# Redesigning a minibinder for a lactococcin 972 family bacteriocin

The target is a lactococcin 972 family bacteriocin from the Bacillus subtilis group.

Target sequence: MDETRDLIQIMKLTKTKAGGGTWYHGFEDDQVKSNYNHTKKTHKSSAKAGGERFFSSKWKKKDEGYTYASVYATLFGNRAYWDTK

Starting binder: MSEEEIKKLLEELKKIDAELKSLLIKVKKGEISPEIRKKIMELFDKMLELLKEIEKKEKELHKGKFASYDEPIIQAWKEEFEKKYQ

Every structure and binding outcome described here was computed, not measured.

## Phe66Tyr + Ser68Trp + Ile73Tyr

In the binder's strand, Phe66 rested on target Arg79 and Tyr81, and Ser68 hydrogen-bonded to Arg79. Ile73, in its third helix, touched target Leu7 and Met11. The variant was predicted to bind far more weakly. Tyr66 left Arg79, Trp68 lost the hydrogen bond, and Tyr73 only grazed target Thr4. Binder Asp70 also lost its salt bridge to Arg79, so the added bulk may have disturbed the fit.

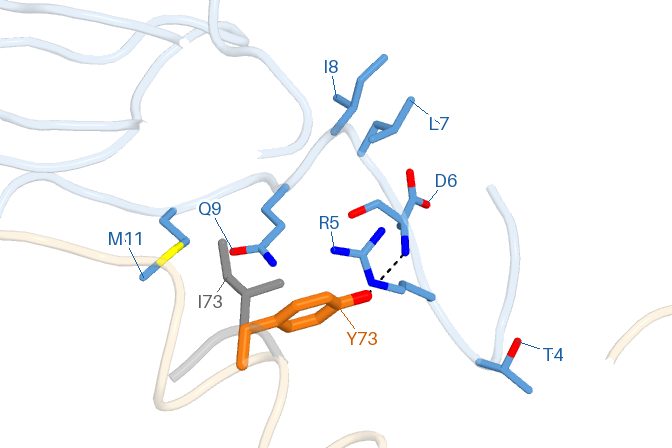
Ile73Tyr near target Thr4, Leu7 and Met11, with the old side chain gray, the new one orange and target residues blue. Each close-up shows one of several predicted models, with close polar atoms joined by dashes; the text follows the consensus of the predictions, so the two can differ.

## Phe66Glu + Ala67Lys + Ile74Leu

Binder Ala67, next to Phe66, touched target Trp23 and paired backbones with Ala80, while binder Ile74 had no lasting partner. Predicted binding weakened. Lys67 kept alanine's contacts and Leu74 added none, but Glu66 left target Arg79 despite their opposite charges. Position 66 may need a nonpolar surface.

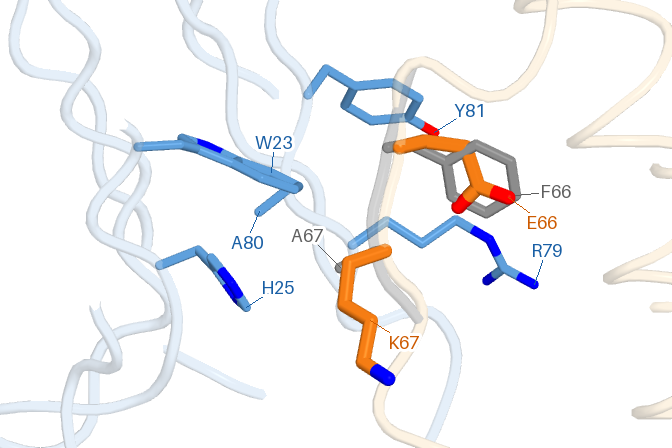
Ala67Lys and Phe66Glu near target Trp23, Arg79, Ala80 and Tyr81.

## Lys7Leu + Leu10Val + Ser68His

Lys7 and Leu10, in the binder's first helix, had no regular target contact, whereas Ser68 bonded to target Arg79. This variant was expected to bind more weakly. Leu7 reached target Gly51 and Val10 brushed the surface, but His68 lost the hydrogen bond and binder Asp70 its salt bridge. A looser hold on Arg79 plausibly contributed.

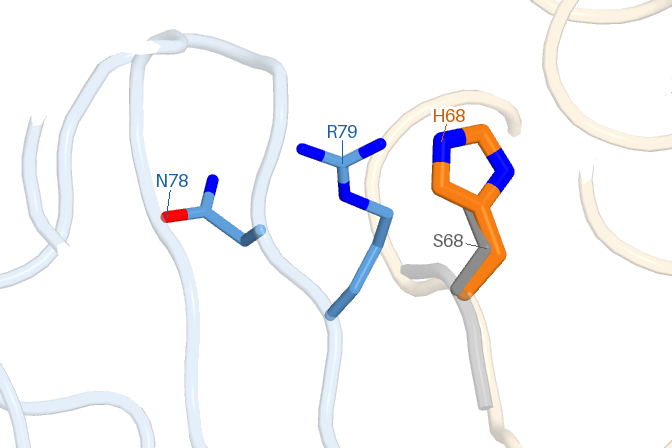
Ser68His beside target Asn78 and Arg79.

## Tyr69Lys

Tyr69, in a binder loop, nestled among target Met11, Gly26, Phe27, Val32 and Asn78 through Ala80, hydrogen-bonding to His25 and the Gly26 backbone. Modelled binding became far weaker. Lys69 still bonded to His25 but lost Met11, Val32, Arg79, Ala80 and the Gly26 bond. A slender, charged chain probably could not fill this largely nonpolar pocket.

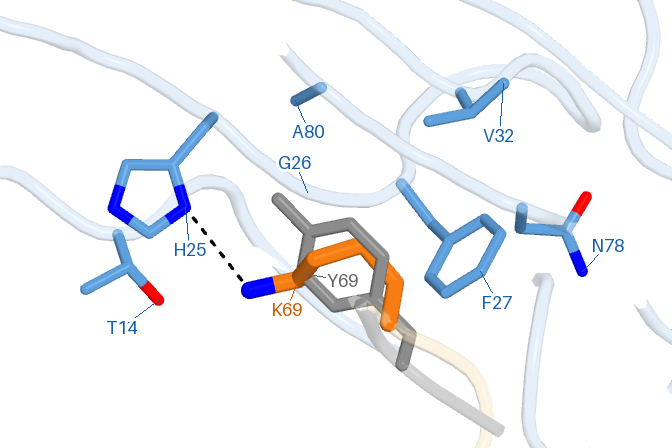
Tyr69Lys among target His25, Gly26, Phe27 and Val32.

## Leu10Ala + Glu58Asp + Ala76Thr

Glu58, in the binder's second helix, formed a salt bridge with target Arg79. Binder Ala76 touched target Leu7, and Leu10 had no steady partner. The variant was predicted to bind far more weakly and could not be placed reliably on the target, leaving no contacts to explain why.

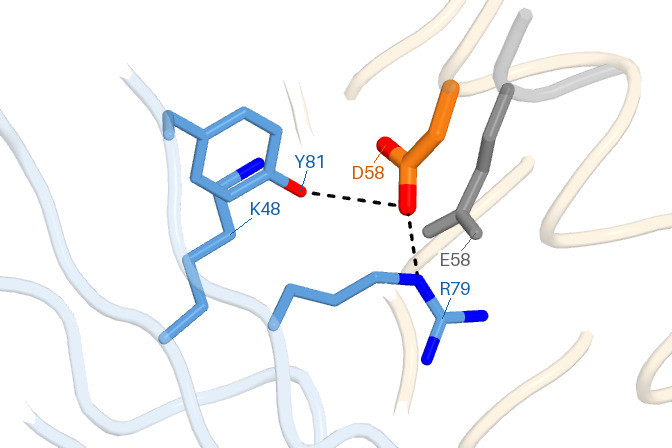
Glu58Asp near target Lys48, Arg79 and Tyr81.

## Phe66Ile + Ala67Lys

These binder strand residues lay against target Arg79 and Tyr81 (Phe66) and Trp23 and Ala80 (Ala67). The variant was predicted to bind more tightly and became the running best, carrying both swaps forward. Unchanged partners left the gain unexplained, though isoleucine's branched, nonpolar side chain generally suits strands.

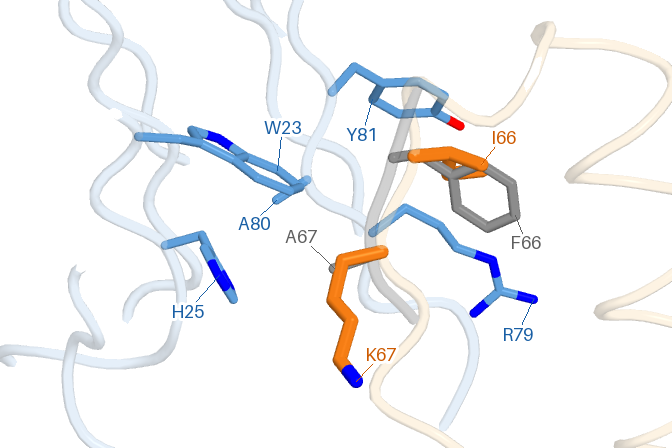
Ala67Lys and Phe66Ile near target Trp23, Arg79, Ala80 and Tyr81.

## Asp17Tyr + Ile66Gly + Asp70Ser

Binder Asp17 touched target Phe76, and Ile66 covered Arg79 and Tyr81. Binder Asp70 met Phe76, bonded to the Gly77 backbone and paired with Arg79's charge. Predicted binding fell below the running best. Tyr17 gained target Glu3 and Leu75, but Gly66 and Ser70 only skimmed the target, and those losses probably outweighed the additions.

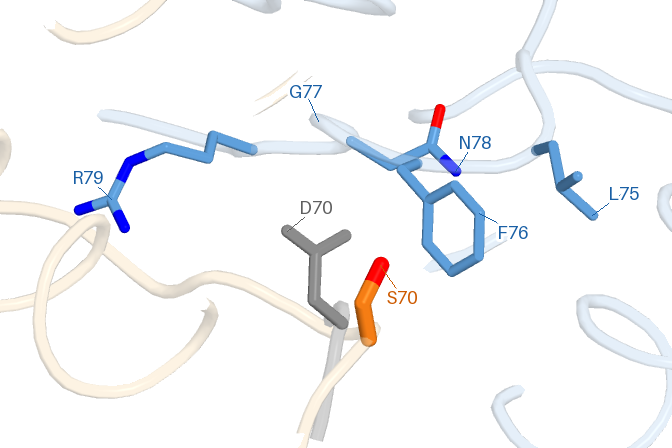
Asp70Ser beside target Phe76, Gly77 and Arg79.

## Asp17Val + Ser68Asp

Binder Asp17 leaned on target Phe76, and Ser68 bonded to Arg79. Predicted binding stayed about the same, so the running best stood. Val17 kept Phe76 and Asp68 formed a salt bridge with Arg79, while binder Met47 and Ile74 left Phe76. Either small polar residue seemed acceptable at 68.

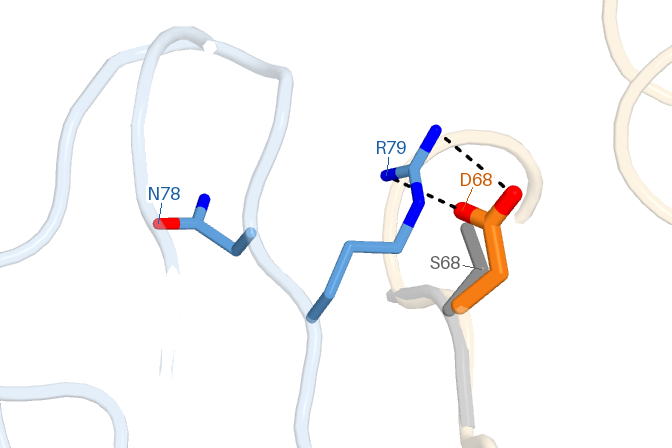
Ser68Asp beside target Asn78 and Arg79.

## Glu80Arg

Glu80, in the binder's third helix, only brushed target Glu3. Tighter binding was predicted, and this variant became the running best. Arg80 formed salt bridges with target Glu3 and Asp6, and binder Ile73 gained contact with Leu7. The swap likely turned repulsion from this acidic helix into attraction.

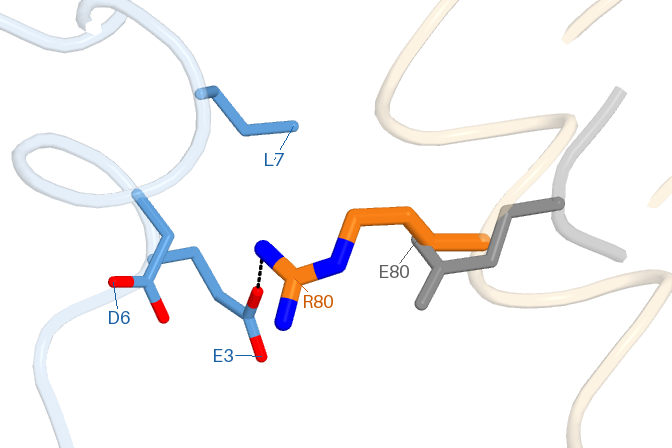
Glu80Arg facing target Glu3, Asp6 and Leu7.

## Tyr69His + Asp70His

Binder Tyr69 filled the pocket by target Phe27, and Asp70 engaged Phe76, Gly77 and Arg79. The pair was computed to bind far more weakly. His69 lost Met11, Val32 and the Gly26 bond, His70 lost the salt bridge, and binder Ser68 left Arg79. Histidine apparently supplied neither tyrosine's reach nor aspartate's charge.

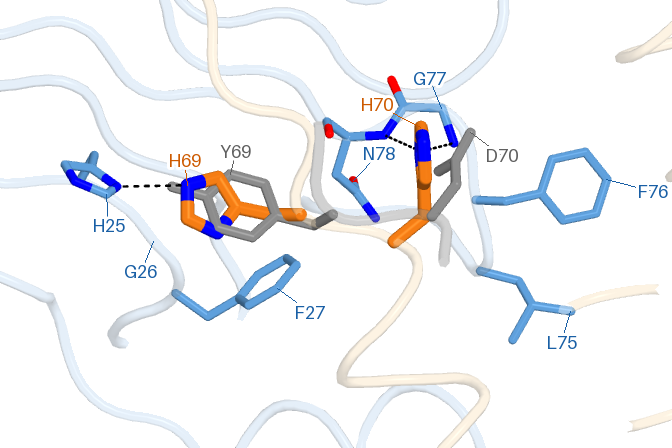
Tyr69His and Asp70His near target His25, Phe27, Phe76 and Gly77.

## Gly64Val + Lys65Trp + Asp70Leu

In the loop before the binder's strand, Gly64 grazed target Trp82, while Lys65 paired backbones with Trp82 and formed a salt bridge with Asp83. Binder Asp70 held target Arg79. Predicted binding was far weaker, with no trustworthy placement. Removing charged partners or stiffening the loop might have been responsible.

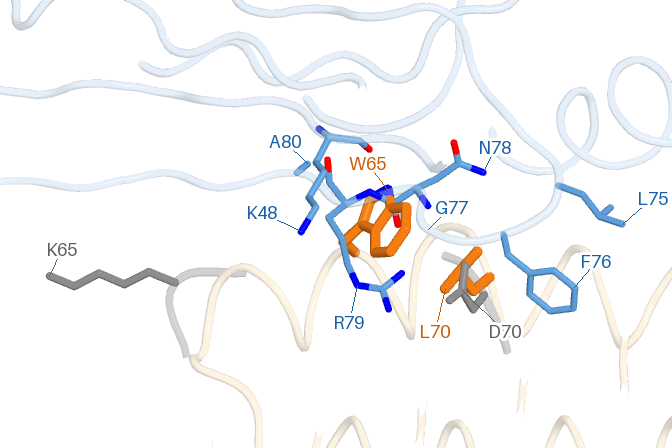
Lys65Trp and Asp70Leu, overlaid on the earlier design's pose, near target Phe76, Gly77 and Arg79.

## Leu51Ala + Tyr69Glu

Leu51, in the binder's second helix, had no persistent target contact, while Tyr69 occupied its pocket. The variant was predicted to bind more weakly. Ala51 added nothing, and Glu69 kept the bond to target His25 but lost Met11 and Val32. Binder Arg80 also lost its salt bridges. Again, a charged chain seemed a poor substitute for the ring.

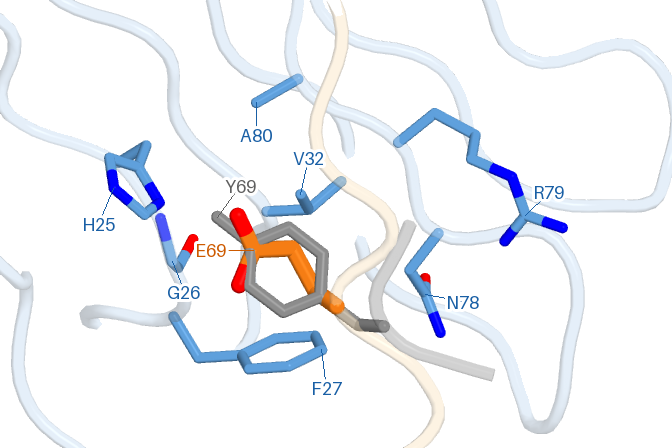
Tyr69Glu among target His25, Gly26, Phe27 and Val32.

## Pro72Gly + Ile73Val + Arg80Lys

Along the binder's third helix, Pro72 touched target Met11, Ile73 touched Leu7 and Met11, and Arg80 paired with Glu3 and Asp6. Weaker binding was predicted. Gly72 lost contact, and Val73 and Lys80 made only glancing ones. The smaller side chains probably fell short of the target's helical region.

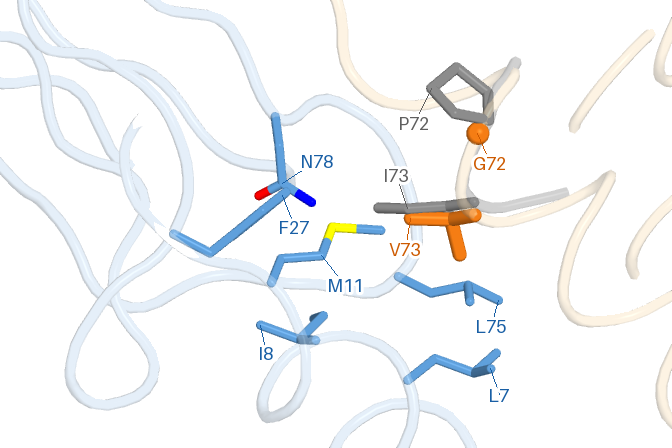
Ile73Val and Pro72Gly near target Leu7, Ile8 and Met11.

## Asp70His + Pro72Phe

Binder Asp70 engaged target Phe76, Gly77 and Arg79, and Pro72 rested on Met11. Modelled binding dropped sharply. Phe72 kept Met11, but His70 lost Phe76 and the salt bridge, and binder Ser68 again left Arg79. This repetition cast suspicion on His70 without isolating it.

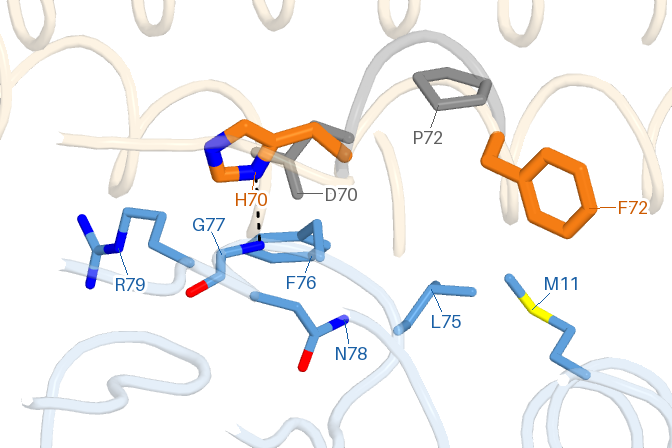
Asp70His and Pro72Phe near target Met11, Phe76 and Arg79.

## Lys67Ala

Binder Lys67 touched target Trp23 and paired backbones with Ala80. Reverting it left predicted binding essentially unchanged, and the running best kept lysine. Ala67 preserved both interactions, suggesting that Ile66 had supplied the earlier gain from Phe66Ile + Ala67Lys.

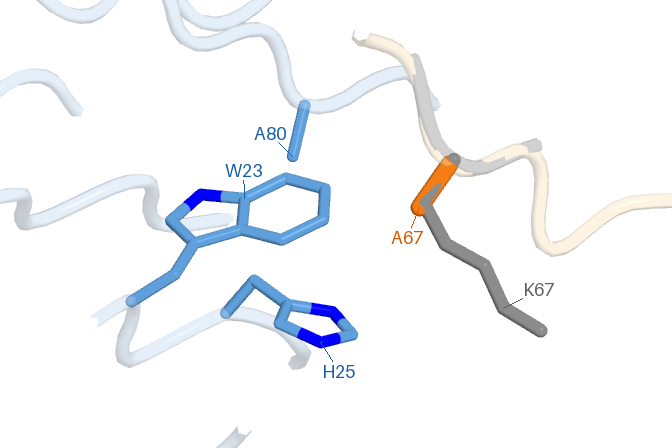
Lys67Ala near target Trp23, His25 and Ala80.

## Leu10Val + Leu13Ile + Lys21Tyr

In the binder's first helix, Leu10 lacked a steady partner, Leu13 touched target Phe76, and Lys21 grazed Leu75. The variant was predicted to bind about as tightly as the running best and was not kept. Val10 stayed clear, Ile13 retained Phe76 and Tyr21 reached target Met1, suggesting a tolerant edge of the interface.

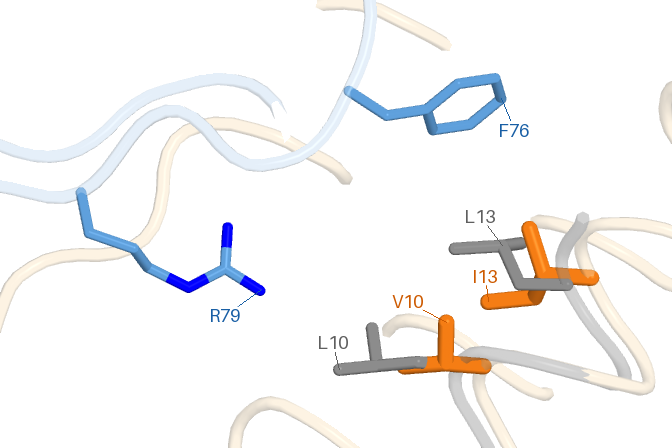
Leu13Ile and Leu10Val near target Phe76 and Arg79.

## Leu13Ile + Tyr69Phe + Asp70Glu

Binder Leu13 touched target Phe76, Tyr69 bonded to His25 and Gly26, and Asp70 paired with Arg79. Predicted binding declined. Ile13 and Glu70 kept their partners, and Phe69 still occupied the pocket but lost its hydrogen bonds. The missing hydroxyl may have mattered, although binder Ser68 also lost its bond to Arg79.

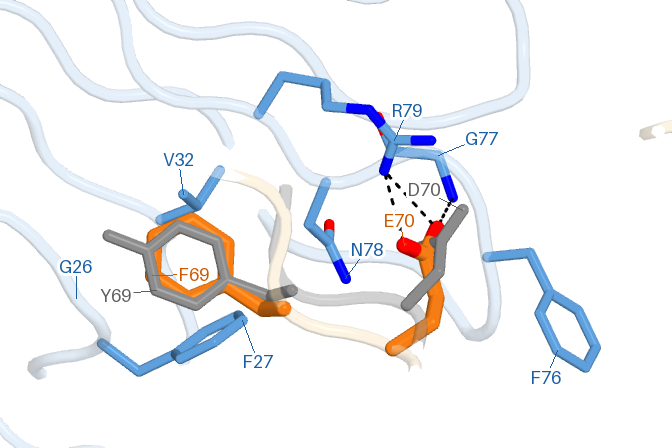
Tyr69Phe and Asp70Glu near target Gly26, Phe27, Phe76 and Arg79.

## Glu58Gln + His62Leu + Ile66Trp

Binder Glu58 paired with target Arg79, His62 lay against Tyr81, and Ile66 touched both. Far weaker binding was predicted, and the complex had no dependable arrangement. Lost charge or crowding by tryptophan were possible causes, but no contacts were available to check.

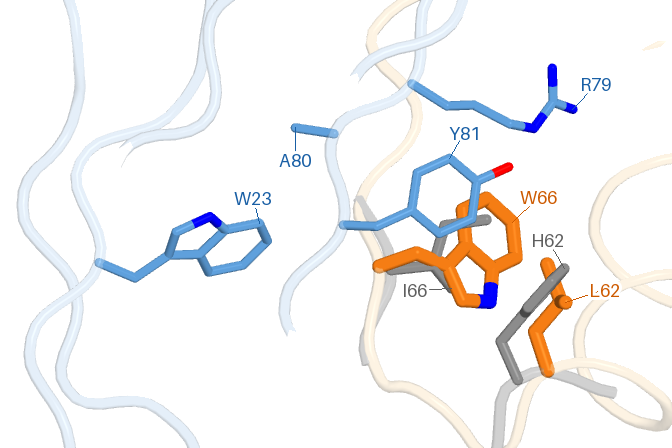
Ile66Trp and His62Leu near target Trp23, Arg79 and Tyr81.

## Leu51Phe + His62Tyr + Trp77Tyr

Binder Leu51 had no regular partner, His62 met target Tyr81, and binder Trp77 touched target Leu7 and Leu75. The variant was predicted to bind more tightly and became the running best. Phe51 reached target Phe76, Tyr62 kept Tyr81, and Tyr77 added Glu3 to tryptophan's partners. Fuller aromatic packing may have helped, but no swap could be credited individually.

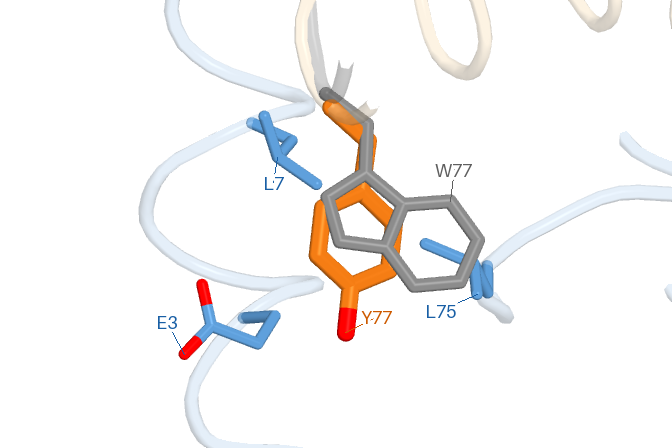
Trp77Tyr beside target Glu3, Leu7 and Leu75.

## What the target wants from a binder

That last variant was the best overall, combining Leu51Phe + His62Tyr + Phe66Ile + Ala67Lys + Trp77Tyr + Glu80Arg. It had a confidently modelled interface and was predicted to bind far more tightly than the starting design.

Final binder: MSEEEIKKLLEELKKIDAELKSLLIKVKKGEISPEIRKKIMELFDKMLELFKEIEKKEKELYKGKIKSYDEPIIQAYKERFEKKYQ

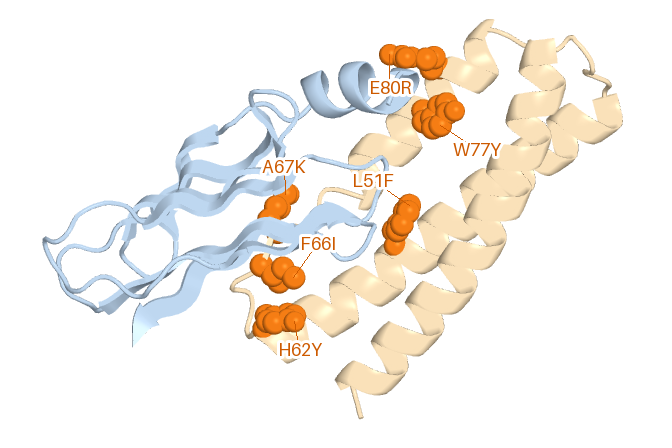
The final complex, with the target pale blue, the binder pale orange and changed side chains as orange spheres.

The predictions favored tyrosine at binder position 69, with its ring against target Met11, Phe27 and Val32 and hydrogen bonds to His25 and Gly26. Around target Arg79, they favored binder Glu58 and Asp70, a small polar residue at 68, and compact, nonpolar isoleucine at 66. Binder residues 65 and 67 paired backbones with the target's strand, with either alanine or lysine serving at 67.

Elsewhere, the predictions favored arginine at binder position 80, facing target Glu3 and Asp6. The best design also surrounded target Phe76 with nonpolar Leu13, Met47 and Phe51, and set Tyr62 and Tyr77 against target Tyr81 and Leu7, respectively.

The predictions argued against replacing binder Tyr69 and, less firmly because those swaps came in groups, against rings at 68, altering Glu58 or Asp70, glycine, glutamate or larger aromatics at 66, and smaller side chains at 72, 73 and 80.